Biochemist: The target is Halobacterial output domain-containing protein, from Halorubellus.
Target sequence: MNAPSFEPTFDADDGRYHLECSWDGRDQPGLVVIQAVADVLGRDPLDLEPLQATVDVDALTKLLTRHETPSLLVTFEYADATVTIDRSGSVTIDPD
Starting nanobody, numbered sequentially like the target: QVQLVESGGGLVRTGGSLRLSCAASGSGVGALVTKWYRQAPGLQREWIATISVYGEVKYASSVEGRFTGSRENEETVYLYLNNLEPEDTAVYYCEVYSLFTGERYWGQGTQVTVSS

Structure prediction before any mutation:
């Protein structure tokens, strides 16, 4: 498992951080969420609350990788941020 | 629950090499951060290496340049011990921490003995 190929970038137009990933490749949704939120908040991933306490990580992965769901967008609060993630590999982080 | 099995310890001469492994299994094994520790008789447990979920490794200064860590996959990491010296004699332990669940687990340890 390799690190994501890019880091979240700030978009001045919407005031949020964005990252593009690939769910059919090397990127694991749960790990991407943890790493991206940690990067945006300037925290060590080890210091964030466990993701499983917020969302069922296996279920999230299944939802994002199923080909039967043509349009799916999942939004939840995790740590001190709001996370939006979809099947296209788009991840948006909105810090509190 | 996560179960850990350390292996690869043994008796080796000064200057010798060993490969330790730490294999995790069970529910919640994804996203593991693995740390290696060692404890010599009568001493405090010493951190020696941390292997990130992506396989990046940080080393204690006492072993840097001689020990090499690597991540094989989500479940298994290795620690290569090279140029061993008698002061490396210890029980070597792995600890894993799941970023998904926040749970922390220790292995039973594997003995490394370096003879002069």
């Amino acid at each position: 498992m390799n690190a994501p190929s890019f880091e979240p970038t700030f978009d001045a137009d919407d005031g949020r951080y964005h990252l593009e990933c690939s769910w059919d490749g090397r990127d694991q949704p749960g790990l991407v969420v943890i790493q991206a939120v940690a990067d945006v908040l300037g925290r060590d991933p080890l210091d964030l609350e466990p993701l499983q306490a917020t969302v069922d990580v296996d279920a999230l992965t299944k939802l994002l990788t199923r080909h039967e769901t043509p349009s799916l967008l999942v939004t939840f609060e995790y740590a001190d941020a709001t996370v939006t993630i979809d099947r296209s590999g788009s991840v948006t982080i909105d810090p509190d | 629950q996560v179960q850990l099995v350390e292996s690869g310890g043994g008796l080796v001469r000064t200057g010798g090499s060993l490969r330790l492994s730490c294999a995790a299994s069970g529910s919640g094994v994804g996203a593991l951060v693995t740390k290696w520790y060692r404890q010599a008789p009568g001493l405090q447990r010493e951190w020696i290496a941390t292997i990130s979920v992506y396989g990046e490794v940080k080393y204690a200064s006492s072993v840097e340049g001689r020990f090499t860590g690597s991540r094989e996959n989500e479940e298994t990491v290795y620690l290569y011990l090279n140029n061993l010296e008698p002061e490396d004699t210890a029980v070597y332990y792995c600890e894993v921490y799941s970023l998904f669940t926040g749970e922390r687990y220790w292995g039973q340890g594997t003995q490394v003995t370096v003879s002069s």
Every structure and every binding outcome discussed here is computed, not measured. In the starting nanobody, summarise the binding consequence of F to D at position 100 together with T to I at position 101.

Structural biologist: Strongly reduced binding, by prediction. Both positions are in CDR3. In the parent, F100 lies against the target's Q28, G30, I34 and V57, and its backbone hydrogen-bonds with the backbone of target L51 and Q52. T101 only grazes target P50 and Q52. In the variant, neither new side chain has a reliable modelled position. A likely reason is that aspartate brings a negative charge to a spot lined by greasy I34 and V57. The parent stays as it was.

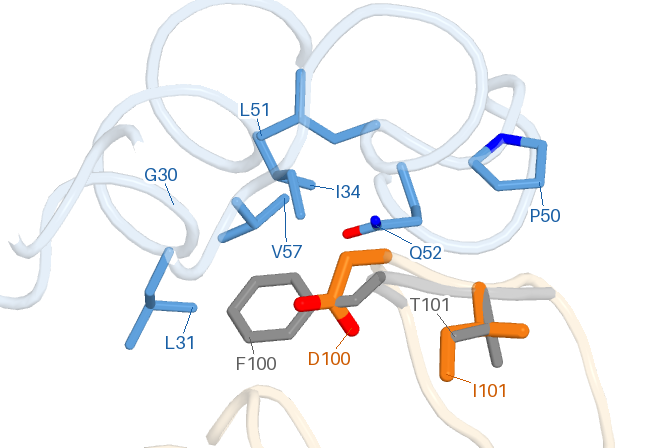
Close-up of F to D at position 100 and T to I at position 101, with the old side chains gray, the new ones orange and target residues including G30, I34, Q52 and V57 blue. Dashes in these pictures mark polar contacts in a single prediction; the description keeps to bonds found in a majority of the models.

Biochemist: What would you expect if Y to I at position 54 and F to H at position 100 were applied to that same parent?

Structural biologist: Expect much weaker binding, according to the model. Y54, in CDR2, covers the target's M1, N2, A3, P4 and L31, while F100 fills the I34 and V57 area. The model can't place either replacement with confidence. Histidine is more polar than phenylalanine, which probably suits those greasy neighbours less, and isoleucine lacks tyrosine's aromatic ring. The two effects can't be separated, and neither edit is kept.

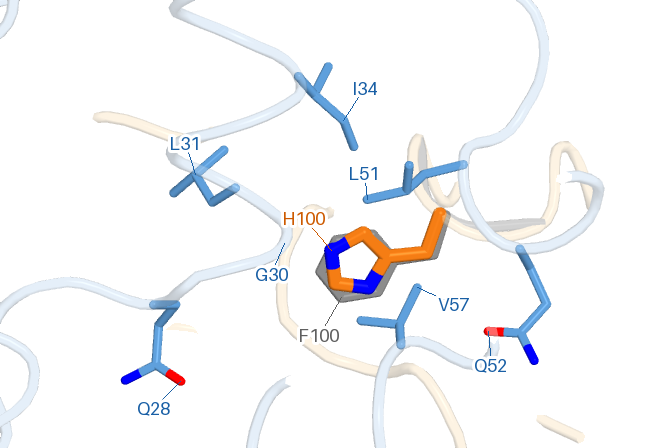
Close-up of F to H at position 100, with target residues Q28, G30, I34, L51, Q52 and V57.

Biochemist: Gain, loss or no change from Y to W at position 97 with T to L at position 101?

Structural biologist: Loss, and a large one, is predicted. Y97 is a CDR3 residue resting on the target's L46, and T101 sits at the edge near target P50 and Q52. Tryptophan is bulkier than tyrosine, and leucine gives up threonine's hydroxyl. Either change might disturb the fit, but the new side chains have no dependable placement, so the contacts can't say which matters. The parent is unchanged.

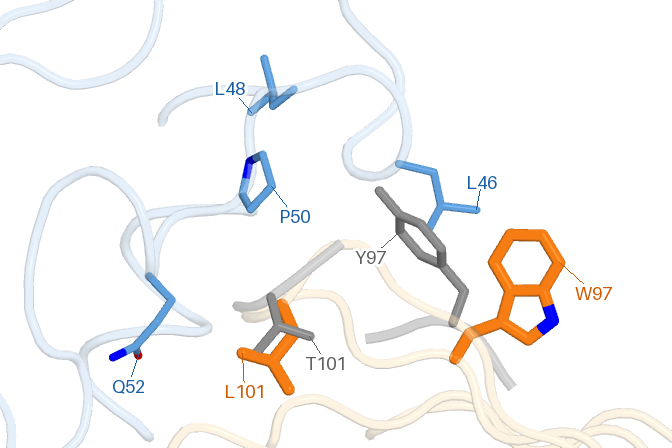
Close-up of Y to W at position 97 and T to L at position 101, with target residues L46, L48, P50 and Q52.

Biochemist: Which direction does binding move with Y to K at position 97 and L to I at position 99?

Structural biologist: Sharply downward, in the prediction. Y97 touches target L46, and its CDR3 neighbour L99 packs against target I34, P45 and L46. Lysine puts a positive charge beside a greasy leucine, which is a plausible cost. Isoleucine is as greasy as leucine but shaped differently. With both positions left uncertain in the model, the blame can't be divided. The parent still stands.

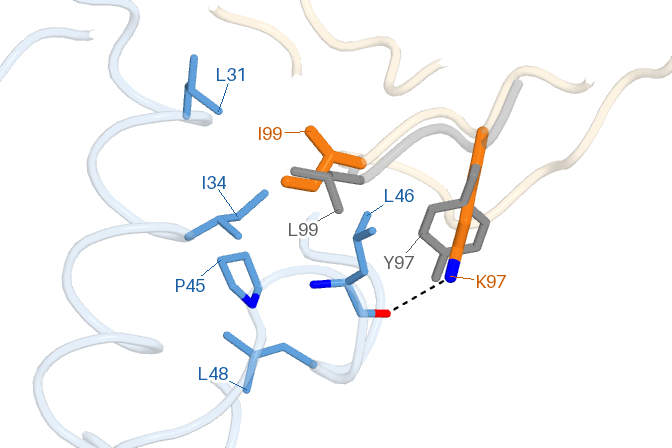
Close-up of Y to K at position 97 and L to I at position 99, with target residues I34, P45, L46 and L48.

Biochemist: Summarise the binding consequence of F to L at position 100 with T to E at position 101.

Structural biologist: Greatly reduced binding is predicted. Leucine keeps position 100 greasy, facing the target's G30, I34 and V57, although it loses the aromatic ring. Glutamate adds a negative charge at 101, close to target P50 and Q52. That charge may be the costlier change, but this variant alone can't show it, and the model settles on no pose for either residue. Neither edit goes forward.

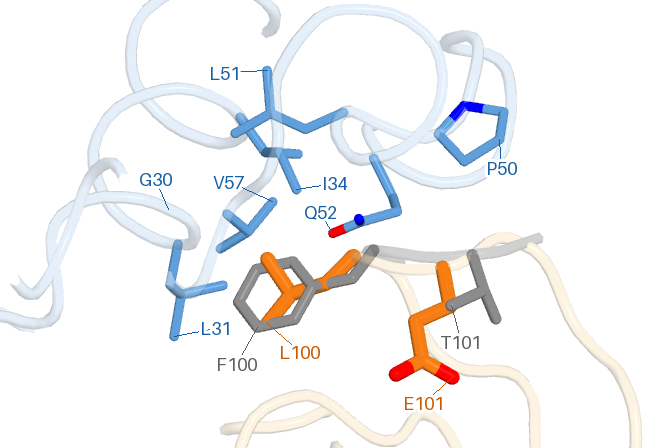
Close-up of F to L at position 100 and T to E at position 101, with target residues G30, I34, P50, Q52 and V57.

Biochemist: What would you expect if F to L at position 100 were paired instead with G to Y at position 28?

Structural biologist: Expect stronger binding, the model suggests. G28, in CDR1, has no steady contact with the target, whereas Y28 forms a hydrogen bond to target D58. L100 still packs on target G30, I34 and V57 and keeps the backbone hydrogen bonds with L51 and Q52, though it gives up Q28. Binder residues Y54 and E74 also lose target M1. The new polar contact at D58 probably helps, but the gain belongs to the pair. It also shows that leucine at 100 is tolerable in the right company. Y28 and L100 both enter the new parent.

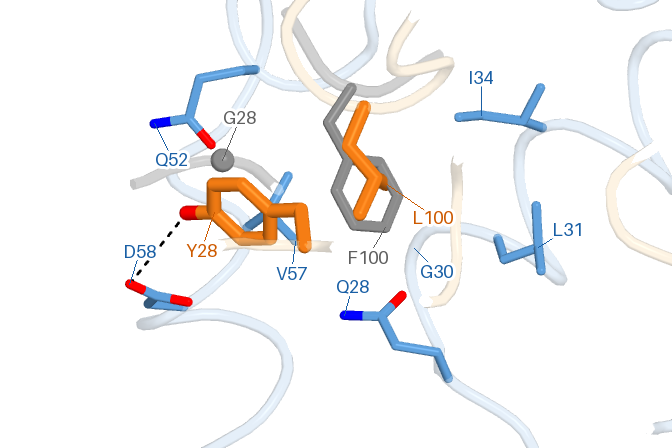
Close-up of G to Y at position 28 and F to L at position 100, with target residues G30, I34, Q52, V57 and D58.

Biochemist: On this new parent, gain, loss or no change from V to I at position 53 with L to P at position 99?

Structural biologist: Loss, predicted to be large. V53, in CDR2, packs on target L31, and L99 now packs on target P45 and L46. Isoleucine is only slightly larger than valine, while proline stiffens the backbone and has a smaller greasy surface than leucine. Proline is therefore the likelier culprit, though that remains an inference, as neither residue is placed with confidence. The parent holds.

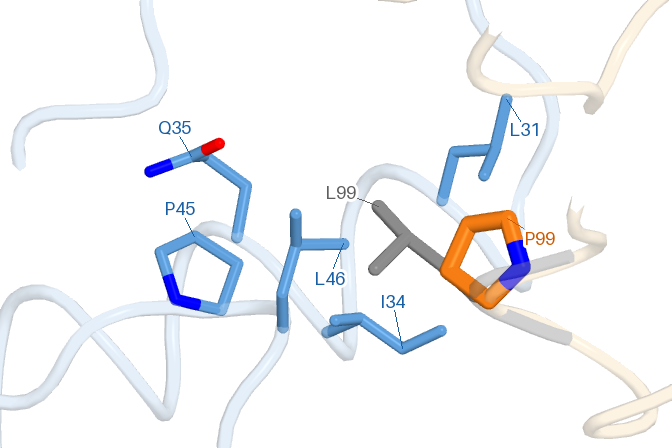
Close-up of L to P at position 99, with target residues L31, I34, P45 and L46.

Biochemist: Which direction does binding move with Y to N at position 28 and L to M at position 99?

Structural biologist: Far downward, by prediction, even though several contacts are gained. M99 reaches target L31 and I34 as well as P45 and L46. Elsewhere in the binder, Y54 hydrogen-bonds to target Q35, E74 hydrogen-bonds to target Q28, and T101 packs on target Q52. On the other side, N28 loses the hydrogen bond to target D58 and merely skims V57 and D58, and V33 leaves target L46. Asparagine's smaller size may explain the weaker hold at 28, but the contacts as a whole don't account for so large a drop. Y28 and L99 remain.

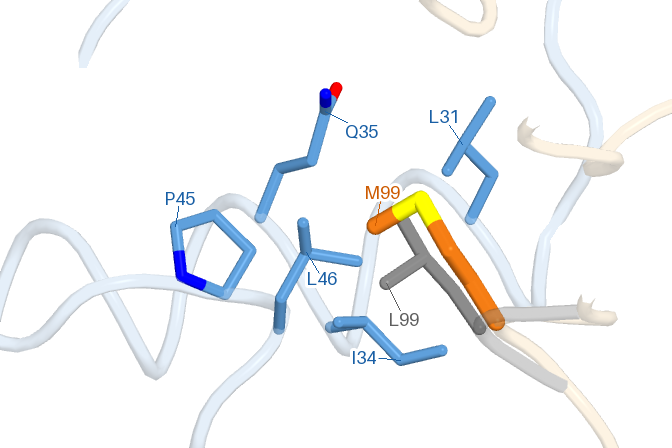
Close-up of L to M at position 99, with target residues L31, I34, P45 and L46.

Biochemist: Summarise the binding consequence of K to R at position 58 with G to H at position 102.

Structural biologist: Markedly reduced binding is predicted. K58, in CDR2, lightly touches target D44, and arginine would preserve the positive charge there. G102, in CDR3, just meets target P50. Histidine adds a whole side chain where glycine has none, so crowding is a reasonable suspicion. The model gives no trustworthy position for either residue, and the parent is kept.

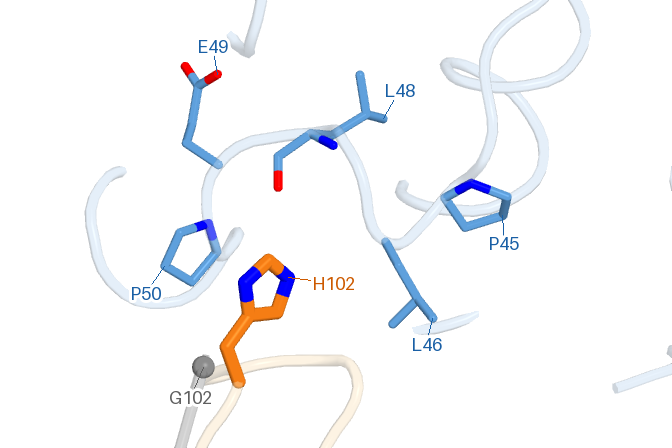
Close-up of G to H at position 102, with target residues P45, L46, L48, E49 and P50.

Biochemist: What would you expect if G to N at position 30 and G to N at position 102 were applied together?

Structural biologist: Expect much weaker binding, on the computed ranking. G30, in CDR1, comes near target L31, and G102 comes near target P50. Each asparagine adds a polar side chain, and next to greasy L31 that is probably a poor match. Both placements are unresolved, so the two sites can't be told apart. Nothing is carried over.

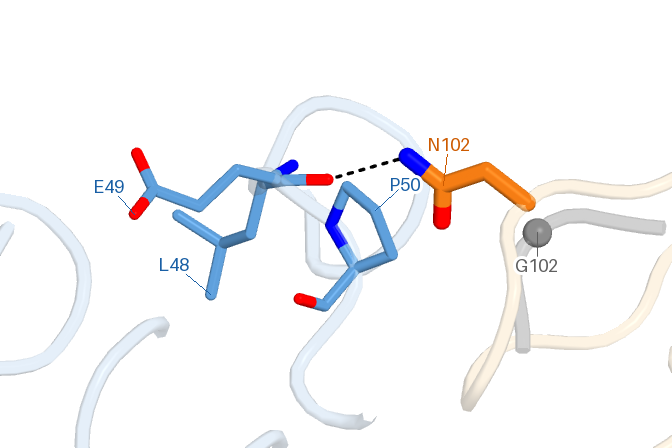
Close-up of G to N at position 102, with target residues L48, E49 and P50.

Biochemist: Gain, loss or no change from Y to T at position 97, again with G to N at position 102?

Structural biologist: A large loss is predicted, and the contacts don't explain it. T97 still packs on target L46. N102 hydrogen-bonds to the backbone of target L48 and packs on target P50, while binder Y28 gains a hydrogen bond to target Q52 and T101 packs on Q52. Threonine is smaller than tyrosine and has no ring, which may matter, but the listed contacts look no poorer. The parent keeps Y97 and G102.

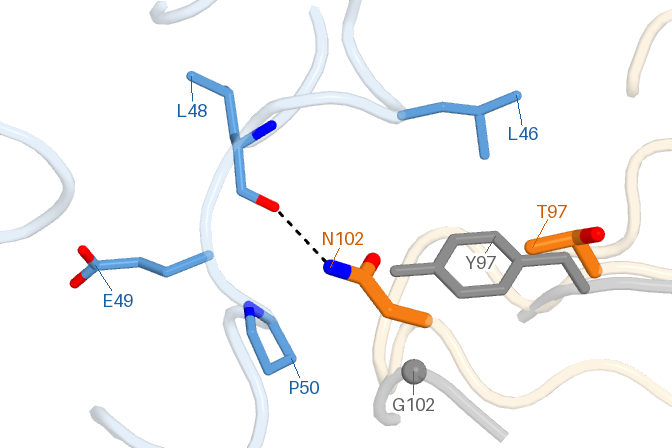
Close-up of Y to T at position 97 and G to N at position 102, with target residues L46, L48, E49 and P50.

Biochemist: Which direction does binding move with Y to P at position 54 and T to V at position 101?

Structural biologist: Downward, in the prediction, though less steeply than in many of the variants so far. In this parent, Y54 packs on target F6 and Q35. P54 loses F6 and only brushes Q35, while V101 gains a firmer contact with target Q52. The missing aromatic ring at 54 is a likely cost that the contact at 101 doesn't offset. The parent remains.

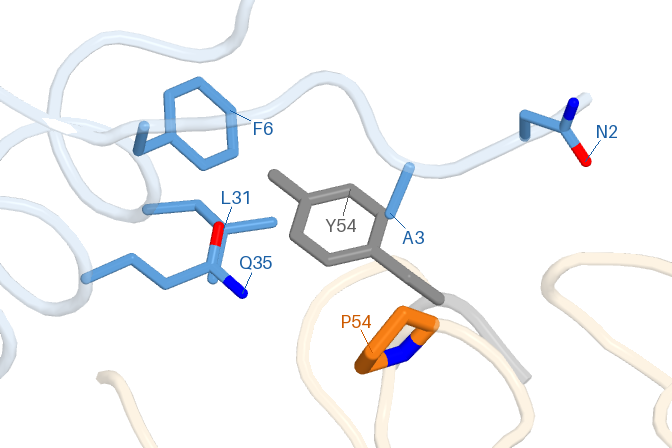
Close-up of Y to P at position 54, with target residues A3, F6, L31 and Q35.

Biochemist: Summarise the binding consequence of L to N at position 100 with T to I at position 101.

Structural biologist: Heavily reduced binding, the model predicts. L100 packs on target G30, I34 and V57. Asparagine is polar, so it probably sits poorly among those greasy side chains, as aspartate and histidine may have done. Neither new residue has a settled pose, and isoleucine at 101 could contribute too. L100 and T101 stay.

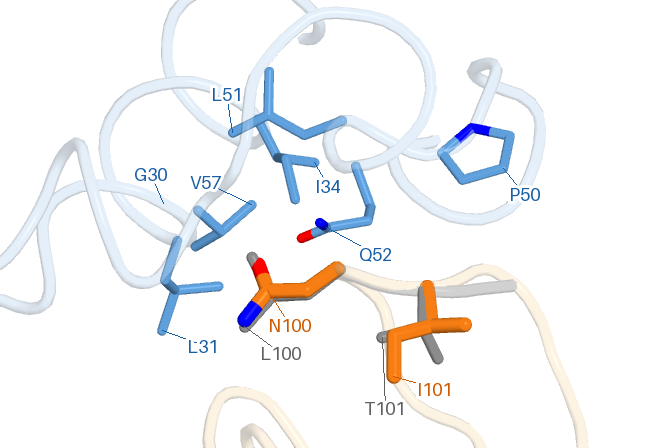
Close-up of L to N at position 100 and T to I at position 101, with target residues G30, I34, P50, Q52 and V57.

Biochemist: What would you expect if Y to H at position 28 and Y to W at position 97 were applied to the parent?

Structural biologist: Expect far weaker binding, by prediction. Yet H28 keeps the hydrogen bond to target D58, W97 keeps target L46, and binder T101 gains packing on target Q52. The contacts therefore leave the drop unexplained. They do suggest that holding on to D58 and L46 isn't enough by itself. Both tyrosines are retained.

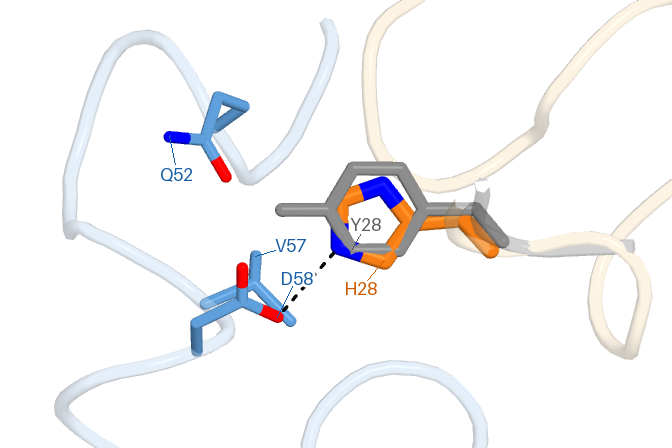
Close-up of Y to H at position 28, with target residues Q52, V57 and D58.

Biochemist: Gain, loss or no change from Y to L at position 54 with G to P at position 102?

Structural biologist: Loss, and the predicted size is large. Leucine is greasy but lacks the ring that Y54 sets against target F6 and Q35. Proline replaces flexible glycine beside target P50, which may strain the loop. With both poses uncertain, these are two candidate causes, not a verdict. The parent is untouched.

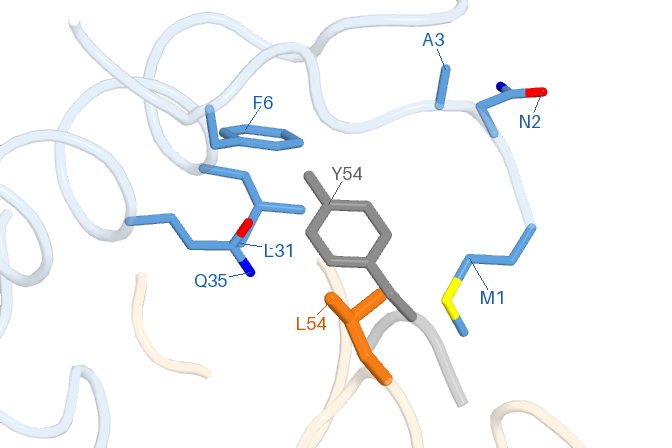
Close-up of Y to L at position 54, with target residues A3, F6, L31 and Q35.

Biochemist: Which direction does binding move with Y to L at position 28 and L to V at position 100?

Structural biologist: Steeply downward, as modelled. L28 has no steady contact with the target, so the hydrogen bond to D58 is gone. V100 keeps target V57 and the backbone hydrogen bonds with L51 and Q52 but loses G30 and I34, probably because valine is smaller. Binder L99 picks up target I34, which evidently doesn't compensate. Y28 and L100 are kept.

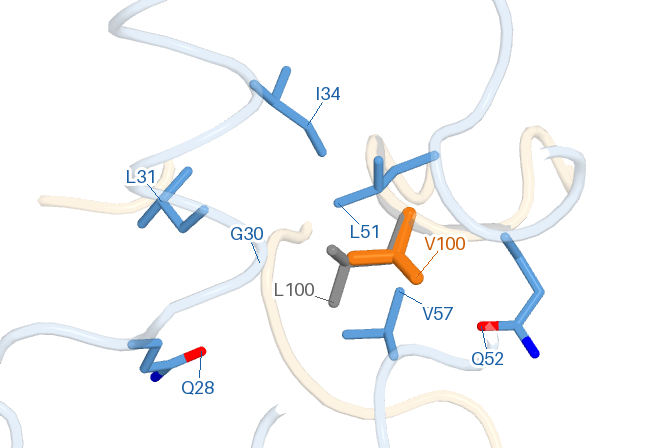
Close-up of L to V at position 100, with target residues G30, I34, L51, Q52 and V57.

Biochemist: Summarise the binding consequence of L to R at position 99 with L to F at position 100.

Structural biologist: Much reduced binding is predicted. Phenylalanine at 100 is the starting design's own residue, so arginine at 99 draws more suspicion. It would bring a positive charge to the greasy surface of target P45 and L46. Still, phenylalanine hasn't been tried alone beside Y28, and neither side chain is confidently placed. The parent carries on with both leucines.

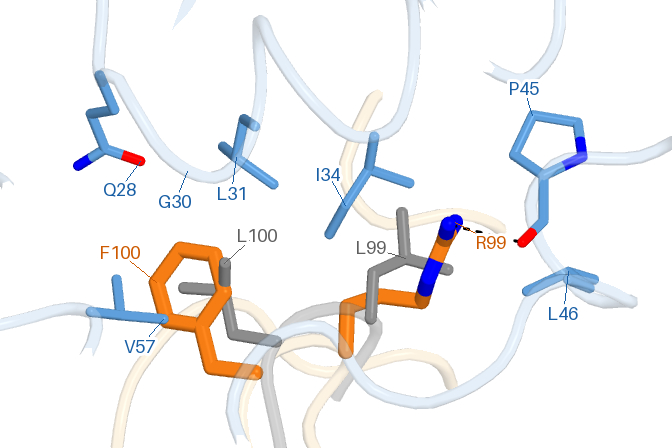
Close-up of L to R at position 99 and L to F at position 100, with target residues G30, I34, P45, L46 and V57.

Biochemist: What would you expect if G to Y at position 30 and Y to F at position 54 were combined?

Structural biologist: Expect stronger binding, according to the prediction. G30 only skirts target L31, whereas Y30 packs on target Q28 and L31. F54 gives up Q35 but packs on target A3, P4, F6 and L31, and binder L100 adds target L51. Phenylalanine keeps the ring and drops the hydroxyl, which probably suits this greasy patch. The improvement can't be split between the two substitutions, and both join Y28 and L100 in the new parent.

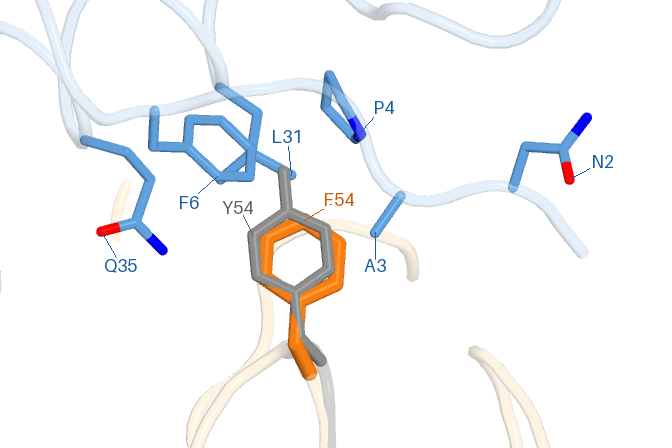
Close-up of Y to F at position 54, with target residues A3, P4, F6, L31 and Q35.

Biochemist: Gain, loss or no change from E to R at position 56 with S to D at position 98?

Structural biologist: Loss, in the model's estimate, of moderate size. E56 is in CDR2 and S98 in CDR3, and neither has a steady target contact before or after the change. Both substitutions alter charge, but the contacts offer no explanation for the drop. The parent keeps E56 and S98.

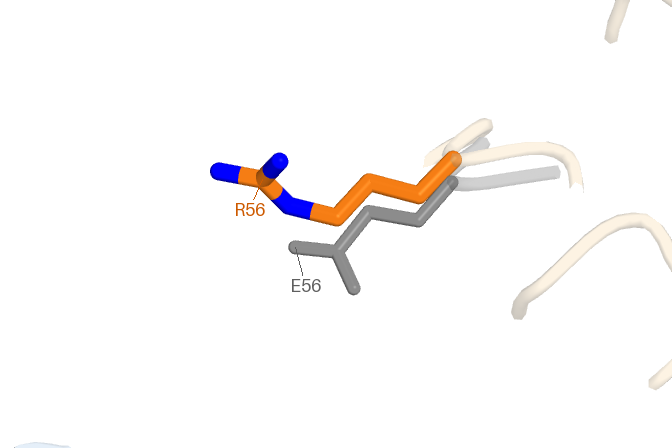
Close-up of E to R at position 56, where no target residue is close enough to be drawn.

Biochemist: Which design is best overall, then?

Structural biologist: The parent carrying Y28, Y30, F54 and L100 is the best, and it is predicted to bind far better than the start.
Final nanobody: QVQLVESGGGLVRTGGSLRLSCAASGSYVYALVTKWYRQAPGLQREWIATISVFGEVKYASSVEGRFTGSRENEETVYLYLNNLEPEDTAVYYCEVYSLLTGERYWGQGTQVTVSS

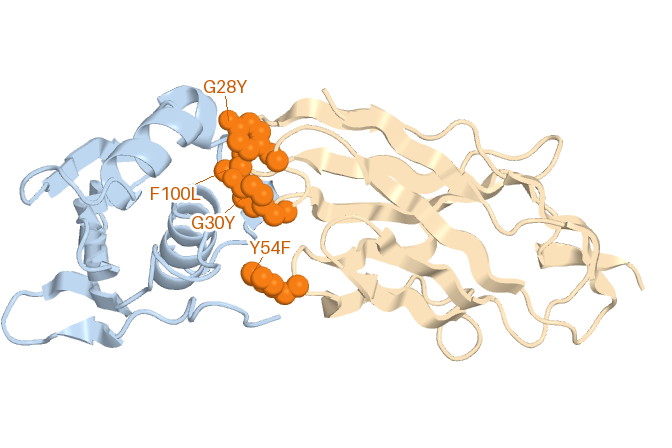
The whole final complex, with the target pale blue, the binder pale orange and the side chains that differ from the start shown as orange spheres.

Biochemist: What does this target want from a binder?

Structural biologist: The predictions, with moderate confidence in the interface, favor a greasy, partly aromatic surface with a polar contact at its edge. At binder position 100, leucine serves well against target G30, I34, L51 and V57, and polar or charged replacements all come with large predicted losses. Position 99 favors leucine against target I34, P45 and L46; every replacement there does worse, always alongside another edit. Position 54 favors an aromatic side chain, with phenylalanine in the best design, near target A3, P4, F6 and L31. Tyrosine at 30 suits target Q28 and L31, and tyrosine at 28 suits V57 and D58. V33 and V53 add small greasy contacts with target L46 and L31.

Tyrosine at 97 is best left on target L46, and glycine at 102 is best left alone, though neither site was tested by itself. The same doubt covers threonine at 101. Contact counting also has limits here, since some variants keep or gain contacts and are still predicted to bind much worse.